Q: The target is a fungal thioredoxin: MVKVLSTKKEWDELYDSGAKIAVDFFAEWCGPCKFISPYFAELSEKYPDITFVKIDVDSDELGPVAEELGISAMPTFKVFHKKKQVSELVGASKDKLKDLVDSLHSHE

The starting binder is a nanobody, numbered sequentially: DVQLVESGGGLVQAGGSLRVSCAASGRIDDSFIIGWFRQAPGKEREFVAAIILLDDSTYYADSVKGRFTISRDSAKNTVYLQMNSLKPEDTAVYYCAAKLEYLIGKPSNPSAYDYWGQGTQVTVSS

Modelled complex:
Amino acid sequence: MVKVLSTKKEWDELYDSGAKIAVDFFAEWCGPCKFISPYFAELSEKYPDITFVKIDVDSDELGPVAEELGISAMPTFKVFHKKKQVSELVGASKDKLKDLVDSLHSHE
Amino acid sequence: DVQLVESGGGLVQAGGSLRVSCAASGRIDDSFIIGWFRQAPGKEREFVAAIILLDDSTYYADSVKGRFTISRDSAKNTVYLQMNSLKPEDTAVYYCAAKLEYLIGKPSNPSAYDYWGQGTQVTVSS
């Protein structure tokens, strides 16, 4: 299951843990976001070493986090490990999203 | 490039109805959101309604819900705003605008829209 984060505290605790994190930055009105979301959830079941979360760019608390991270188009996927952004993908390509997740999975 | 042209504005009595149109041309397709905004003298431009061209989902400002309906005719690349039960406070210049749905920015935020029409005046007399 993919959790939609609702508070900055949730984000900070997850980020500060140093975990492998895959983030789907989305908006409710974004068509390509809706297309790719089920596949993101499917991937979450295949990579238990990665925490998959979603952030709504229109969220009062997390919109500023998305802005700080430079989100300008959707969907944007960012992957983090050890408190650093490892890579990112802009757009709704299933193949590229799989590659992004694989690279995080293999990241040391 | 996207070009937007509004038409159909005019003078109408309170309680009356009016339909304004937004004709879109150029590089417009279903990846756009079309919004209607309005601006009364001395006031900031405010959101009225938006339609997501991909799936025809619609959004409305609270002040117009139940009175205004946004719709489109995809064959003519035209978006309509049907305004019923008009009030004097609906008096404004009405603008249509377009934004790409995958770019950040709420459909209700005028700063998120990159393309704007020149506007059509709607005047509601009491």

A: All structures and binding effects here are model predictions, untested by any assay.

Q: The first step is Glu101Asp in the binder's CDR3. Glu101 hydrogen-bonds to the backbone of target Gly31 and rests against Pro32. How does the variant compare?

A: It is predicted to bind more tightly and becomes the working design. Aspartate gives up Pro32 but keeps the hydrogen bond, perhaps holding it with less flexibility.

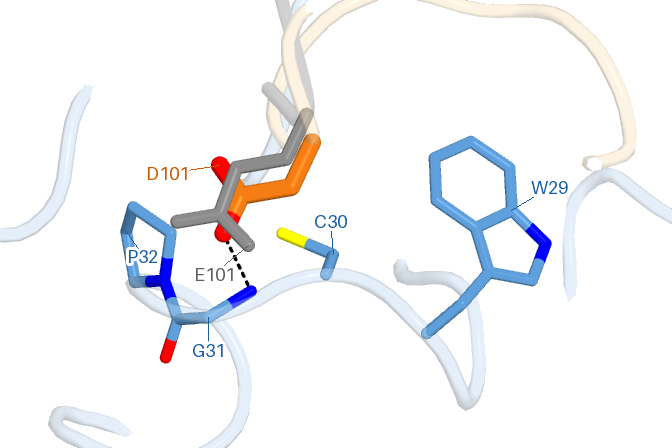
Glu101Asp beside target Trp29, Cys30, Gly31 and Pro32, with the old side chain gray, the new one orange and the target blue. Only one of the repeated predictions is pictured each time, with dashes for its possible hydrogen bonds; the text goes by what most predictions agree on, which may be fewer bonds.

Q: CDR3's Gly105 grazes target Trp29. Does Gly105Ile help or harm?

A: It harms predicted binding greatly, leaving no reliable placement on the target. The loop may need glycine's tiny size or backbone freedom.

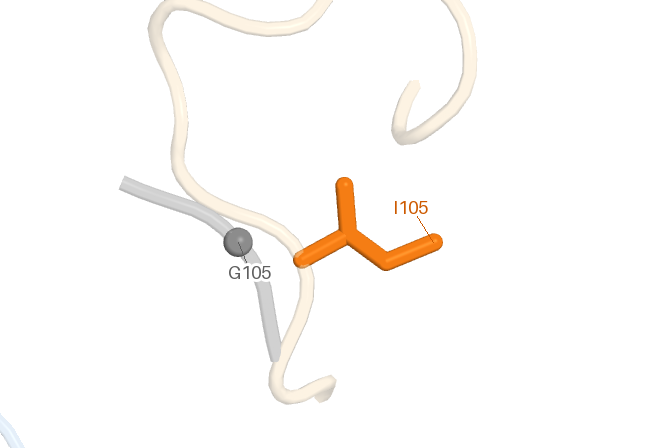
Gly105Ile, with no target residue near enough to draw.

Q: In CDR2, Leu54 lies against target Gly31 and Asp55 forms a salt bridge with Lys34; CDR3's Asp101 bonds to Gly31. Is Leu54Asp + Asp55Gln + Asp101Ser a gain or a loss?

A: A predicted loss. Asp54 hardly reaches Gly31, neutral Gln55 touches Lys34 without a salt bridge, and Ser101 lacks the hydrogen bond. Any of these could contribute.

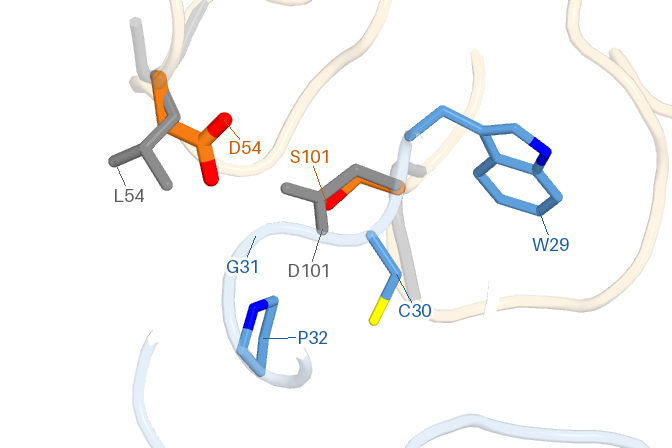
Asp101Ser and Leu54Asp near target Trp29, Gly31 and Pro32.

Q: CDR2's Tyr59 leans on target Trp29. Does Tyr59Leu impair binding?

A: No, predicted binding is about the same, and the working design stands. Leu59 makes no lasting contact, but the binder's Ile52 now meets Trp29, possibly compensating.

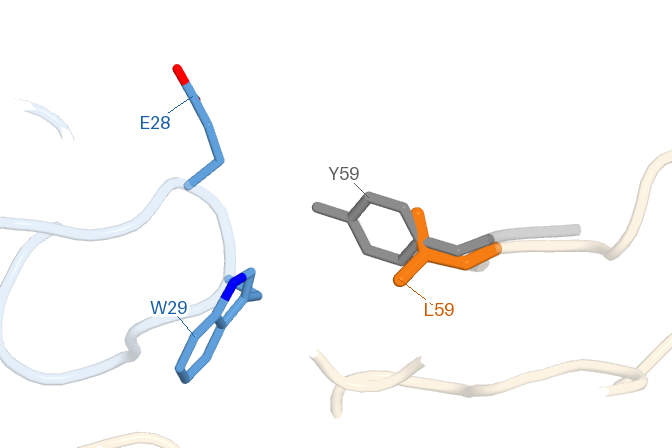
Tyr59Leu near target Glu28 and Trp29.

Q: Ile33 in CDR1 and Tyr59 both touch target Trp29, while Asp101 bonds to Gly31. Is Ile33Met + Tyr59Glu + Asp101Tyr an upgrade or a downgrade?

A: A steep predicted downgrade, with no dependable bound structure. Tyrosine may crowd the site aspartate fills, but the replacements cannot be judged separately.

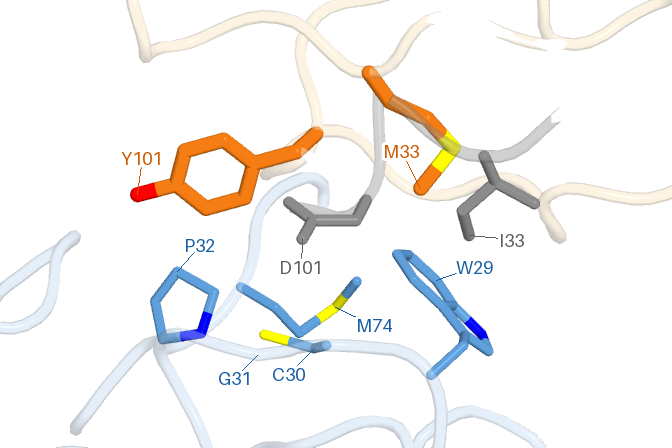
Asp101Tyr and Ile33Met near target Trp29, Gly31 and Met74.

Q: Leu54 contacts target Gly31; Tyr59 and CDR3's Pro107 contact Trp29. Does Leu54Asn + Tyr59Arg + Pro107Gly affect binding?

A: It doesn't appear to in the model, so it is not adopted. Asn54 keeps Gly31, and Arg59 keeps Trp29 but brings positive charge near the target's positive Lys34. Gly107 only skims Trp29, while the binder's Phe47, Ala50 and Ile52 close in on that ring, perhaps offsetting the costs.

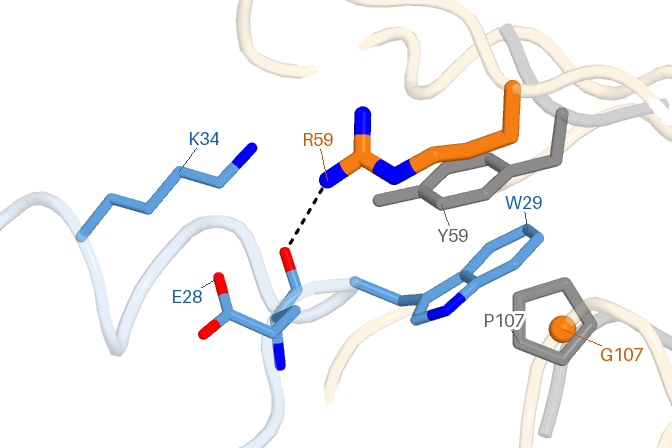
Tyr59Arg and Pro107Gly near target Glu28, Trp29 and Lys34.

Q: CDR3's Ile104 nestles against target Val57, Ile71, Ser72 and Met74, with a backbone hydrogen bond to Ser72. Gly105 brushes Trp29, and Pro107 rests on it. How does Ile104Val + Gly105Pro + Pro107Ile compare?

A: It is expected to bind far more weakly, with no trustworthy pose. Losing Gly105 again is a plausible cause, since proline restricts the backbone, though it is not isolated here.

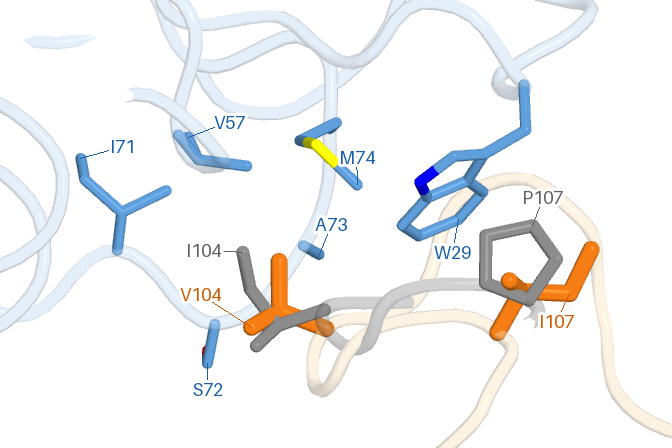
Ile104Val and Pro107Ile near target Trp29, Val57, Ile71 and Met74.

Q: Ile33, Tyr59 and Pro107 all contact target Trp29. Does Ile33Trp + Tyr59Asn + Pro107Trp help or harm?

A: It harms predicted binding severely, and the model finds no convincing complex. Two added tryptophans may overfill the space around Trp29.

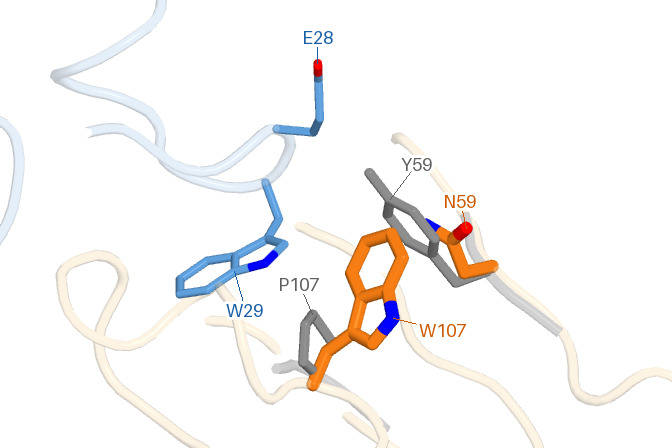
Pro107Trp and Tyr59Asn laid onto the earlier design's pose, near target Glu28 and Trp29.

Q: CDR2's Ile52 lightly touches target Trp29 in the working design. Is Ile52Trp a gain or a loss?

A: Seemingly a large loss, with no secure predicted placement. A light contact need not mean there is room for a rigid double ring.

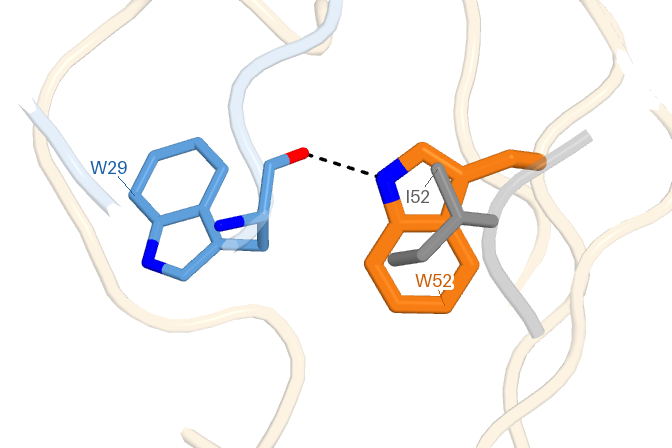
Ile52Trp beside target Trp29.

Q: CDR3's Leu103 skims target Trp29, Ser72, Ala73 and Met74. Does Leu103Ser impair binding?

A: Yes, predicted binding is impaired. Serine keeps those faint contacts except Ala73. That small difference explains little, though leucine may shield this patch from water or support the loop.

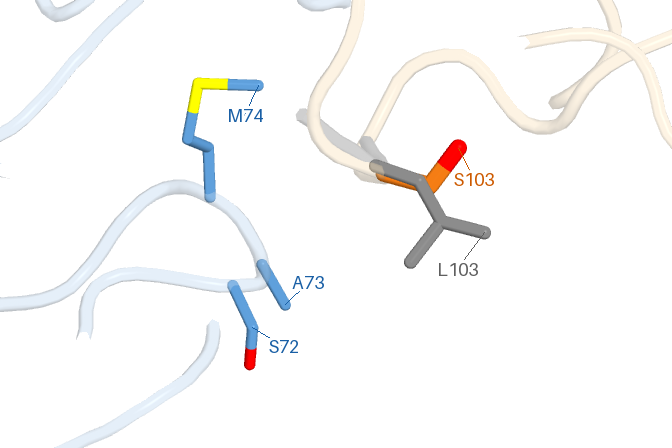
Leu103Ser near target Ser72, Ala73 and Met74.

Q: Ile33 sits against target Trp29. Is Ile33Pro an upgrade or a downgrade?

A: A major predicted downgrade, without a credible bound arrangement. Proline offers less reach and no backbone NH, so it may both weaken the contact and distort the end of CDR1.

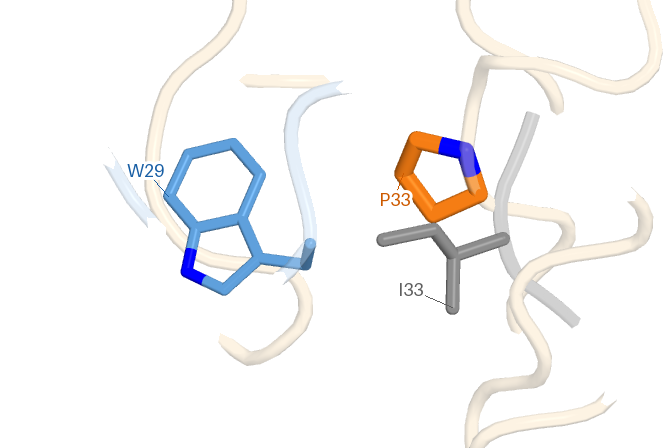
Ile33Pro beside target Trp29.

Q: In CDR3, Tyr102 touches target Pro32 and pairs backbones with Met74. Ile104 pairs with Ser72 and touches Val57, Ile71 and Met74, while Lys106 lies against Asp58. Does Tyr102Ser + Ile104Val + Lys106Arg affect binding?

A: It seems to: predicted binding improves, making this the working design. Both backbone hydrogen bonds survive, although Ser102 gives up Pro32 and Val104 gives up Val57. Arg106 adds a salt bridge to Asp58 and a hydrogen bond to its backbone. Arginine's several donor groups suit that acidic spot, but the credit belongs to the trio.

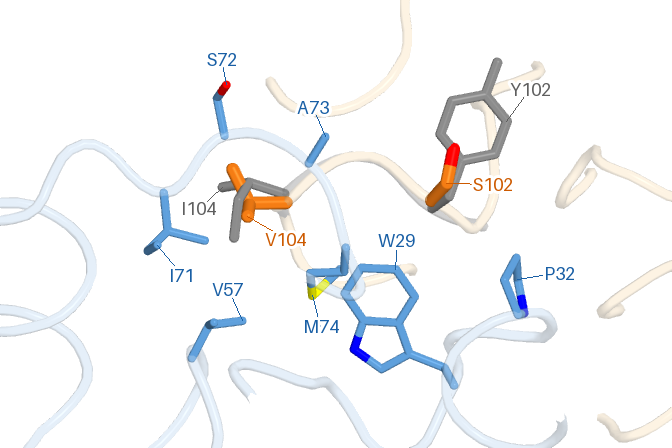
Ile104Val and Tyr102Ser near target Pro32, Val57, Ile71, Ser72 and Met74.

Q: Asp101 still hydrogen-bonds to target Gly31. How does Asp101Trp compare with the working design?

A: It is predicted to bind much more weakly, and its position is uncertain. Gly31 lies at the start of a helix, where exposed backbone NH groups welcome a carboxylate. Tryptophan probably forfeits that match and crowds the site.

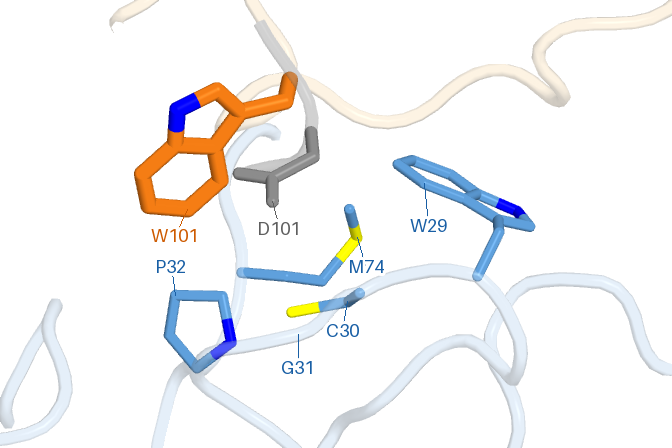
Asp101Trp near target Trp29, Cys30, Gly31 and Pro32.

Q: Ser102 pairs backbones with target Met74. Does Ser102Leu help or harm?

A: It harms predicted binding considerably. The hydrogen bond persists, but neighboring Leu103 loses its hold on target Ala73. Size alone cannot be the reason, since tyrosine was accommodated earlier; the contacts leave much of this drop unexplained.

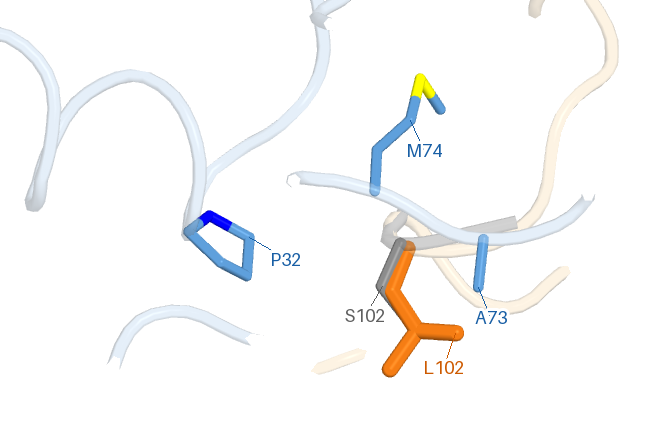
Ser102Leu near target Pro32, Ala73 and Met74.

Q: Leu54 rests on target Gly31. Is Leu54Phe a gain or a loss?

A: Seemingly a gain in the model, and it joins the working design. Phe54 touches both Gly31 and Lys34, while binder Ile52 settles against Trp29 and Asp101 against Cys30. A flat ring likely suits the surface left open by glycine and the hydrocarbon stem of lysine.

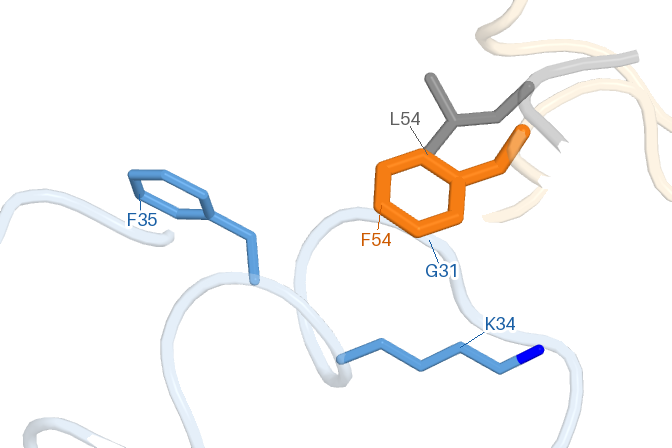
Leu54Phe near target Gly31, Lys34 and Phe35.

Q: Ile52 now presses on target Trp29. Does Ile52Leu impair binding?

A: No, predicted binding is essentially unchanged, and Ile52 stays. Leucine keeps Trp29 and reaches Lys34, which also gains a hydrogen bond from binder Ser57. Extra contacts evidently need not bring a net benefit.

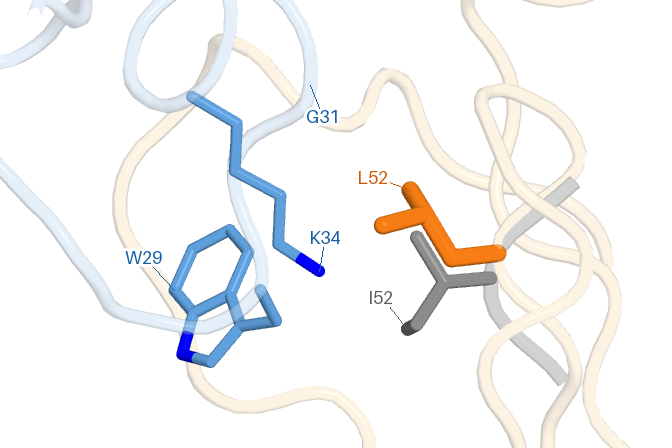
Ile52Leu near target Trp29, Gly31 and Lys34.

Q: Which design is best overall?

A: The one carrying Leu54Phe + Glu101Asp + Tyr102Ser + Ile104Val + Lys106Arg. It is predicted to bind far better than the start, with a confidently modelled interface.

Its sequence is: DVQLVESGGGLVQAGGSLRVSCAASGRIDDSFIIGWFRQAPGKEREFVAAIILFDDSTYYADSVKGRFTISRDSAKNTVYLQMNSLKPEDTAVYYCAAKLDSLVGRPSNPSAYDYWGQGTQVTVSS

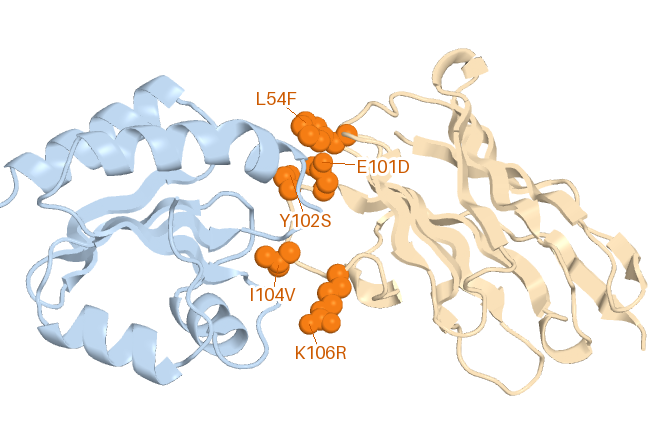
The whole final complex, target pale blue and binder pale orange, with side chains that differ from the start as orange spheres.

Q: What does this target want from a binder?

A: The predictions favor moderately sized nonpolar side chains around target Trp29: Ile33, isoleucine or leucine at 52, and Pro107, with more latitude at 59. At the target's helix, they favor Asp101 bonding to Gly31, Phe54 covering Gly31 and Lys34, and Asp55 pairing with Lys34.

Along CDR3, they favor backbone bonds from binder positions 102 and 104 to target Met74 and Ser72, with serine at 102, leucine at 103 and valine or isoleucine at 104. Glycine stays at 105, and Arg106 suits target Asp58, though it was tried only in combination.

They disfavor tryptophan at 52 or 101, proline at 33, leucine at 102, serine at 103 and isoleucine at 105, and they suggest caution about adding bulk around Trp29.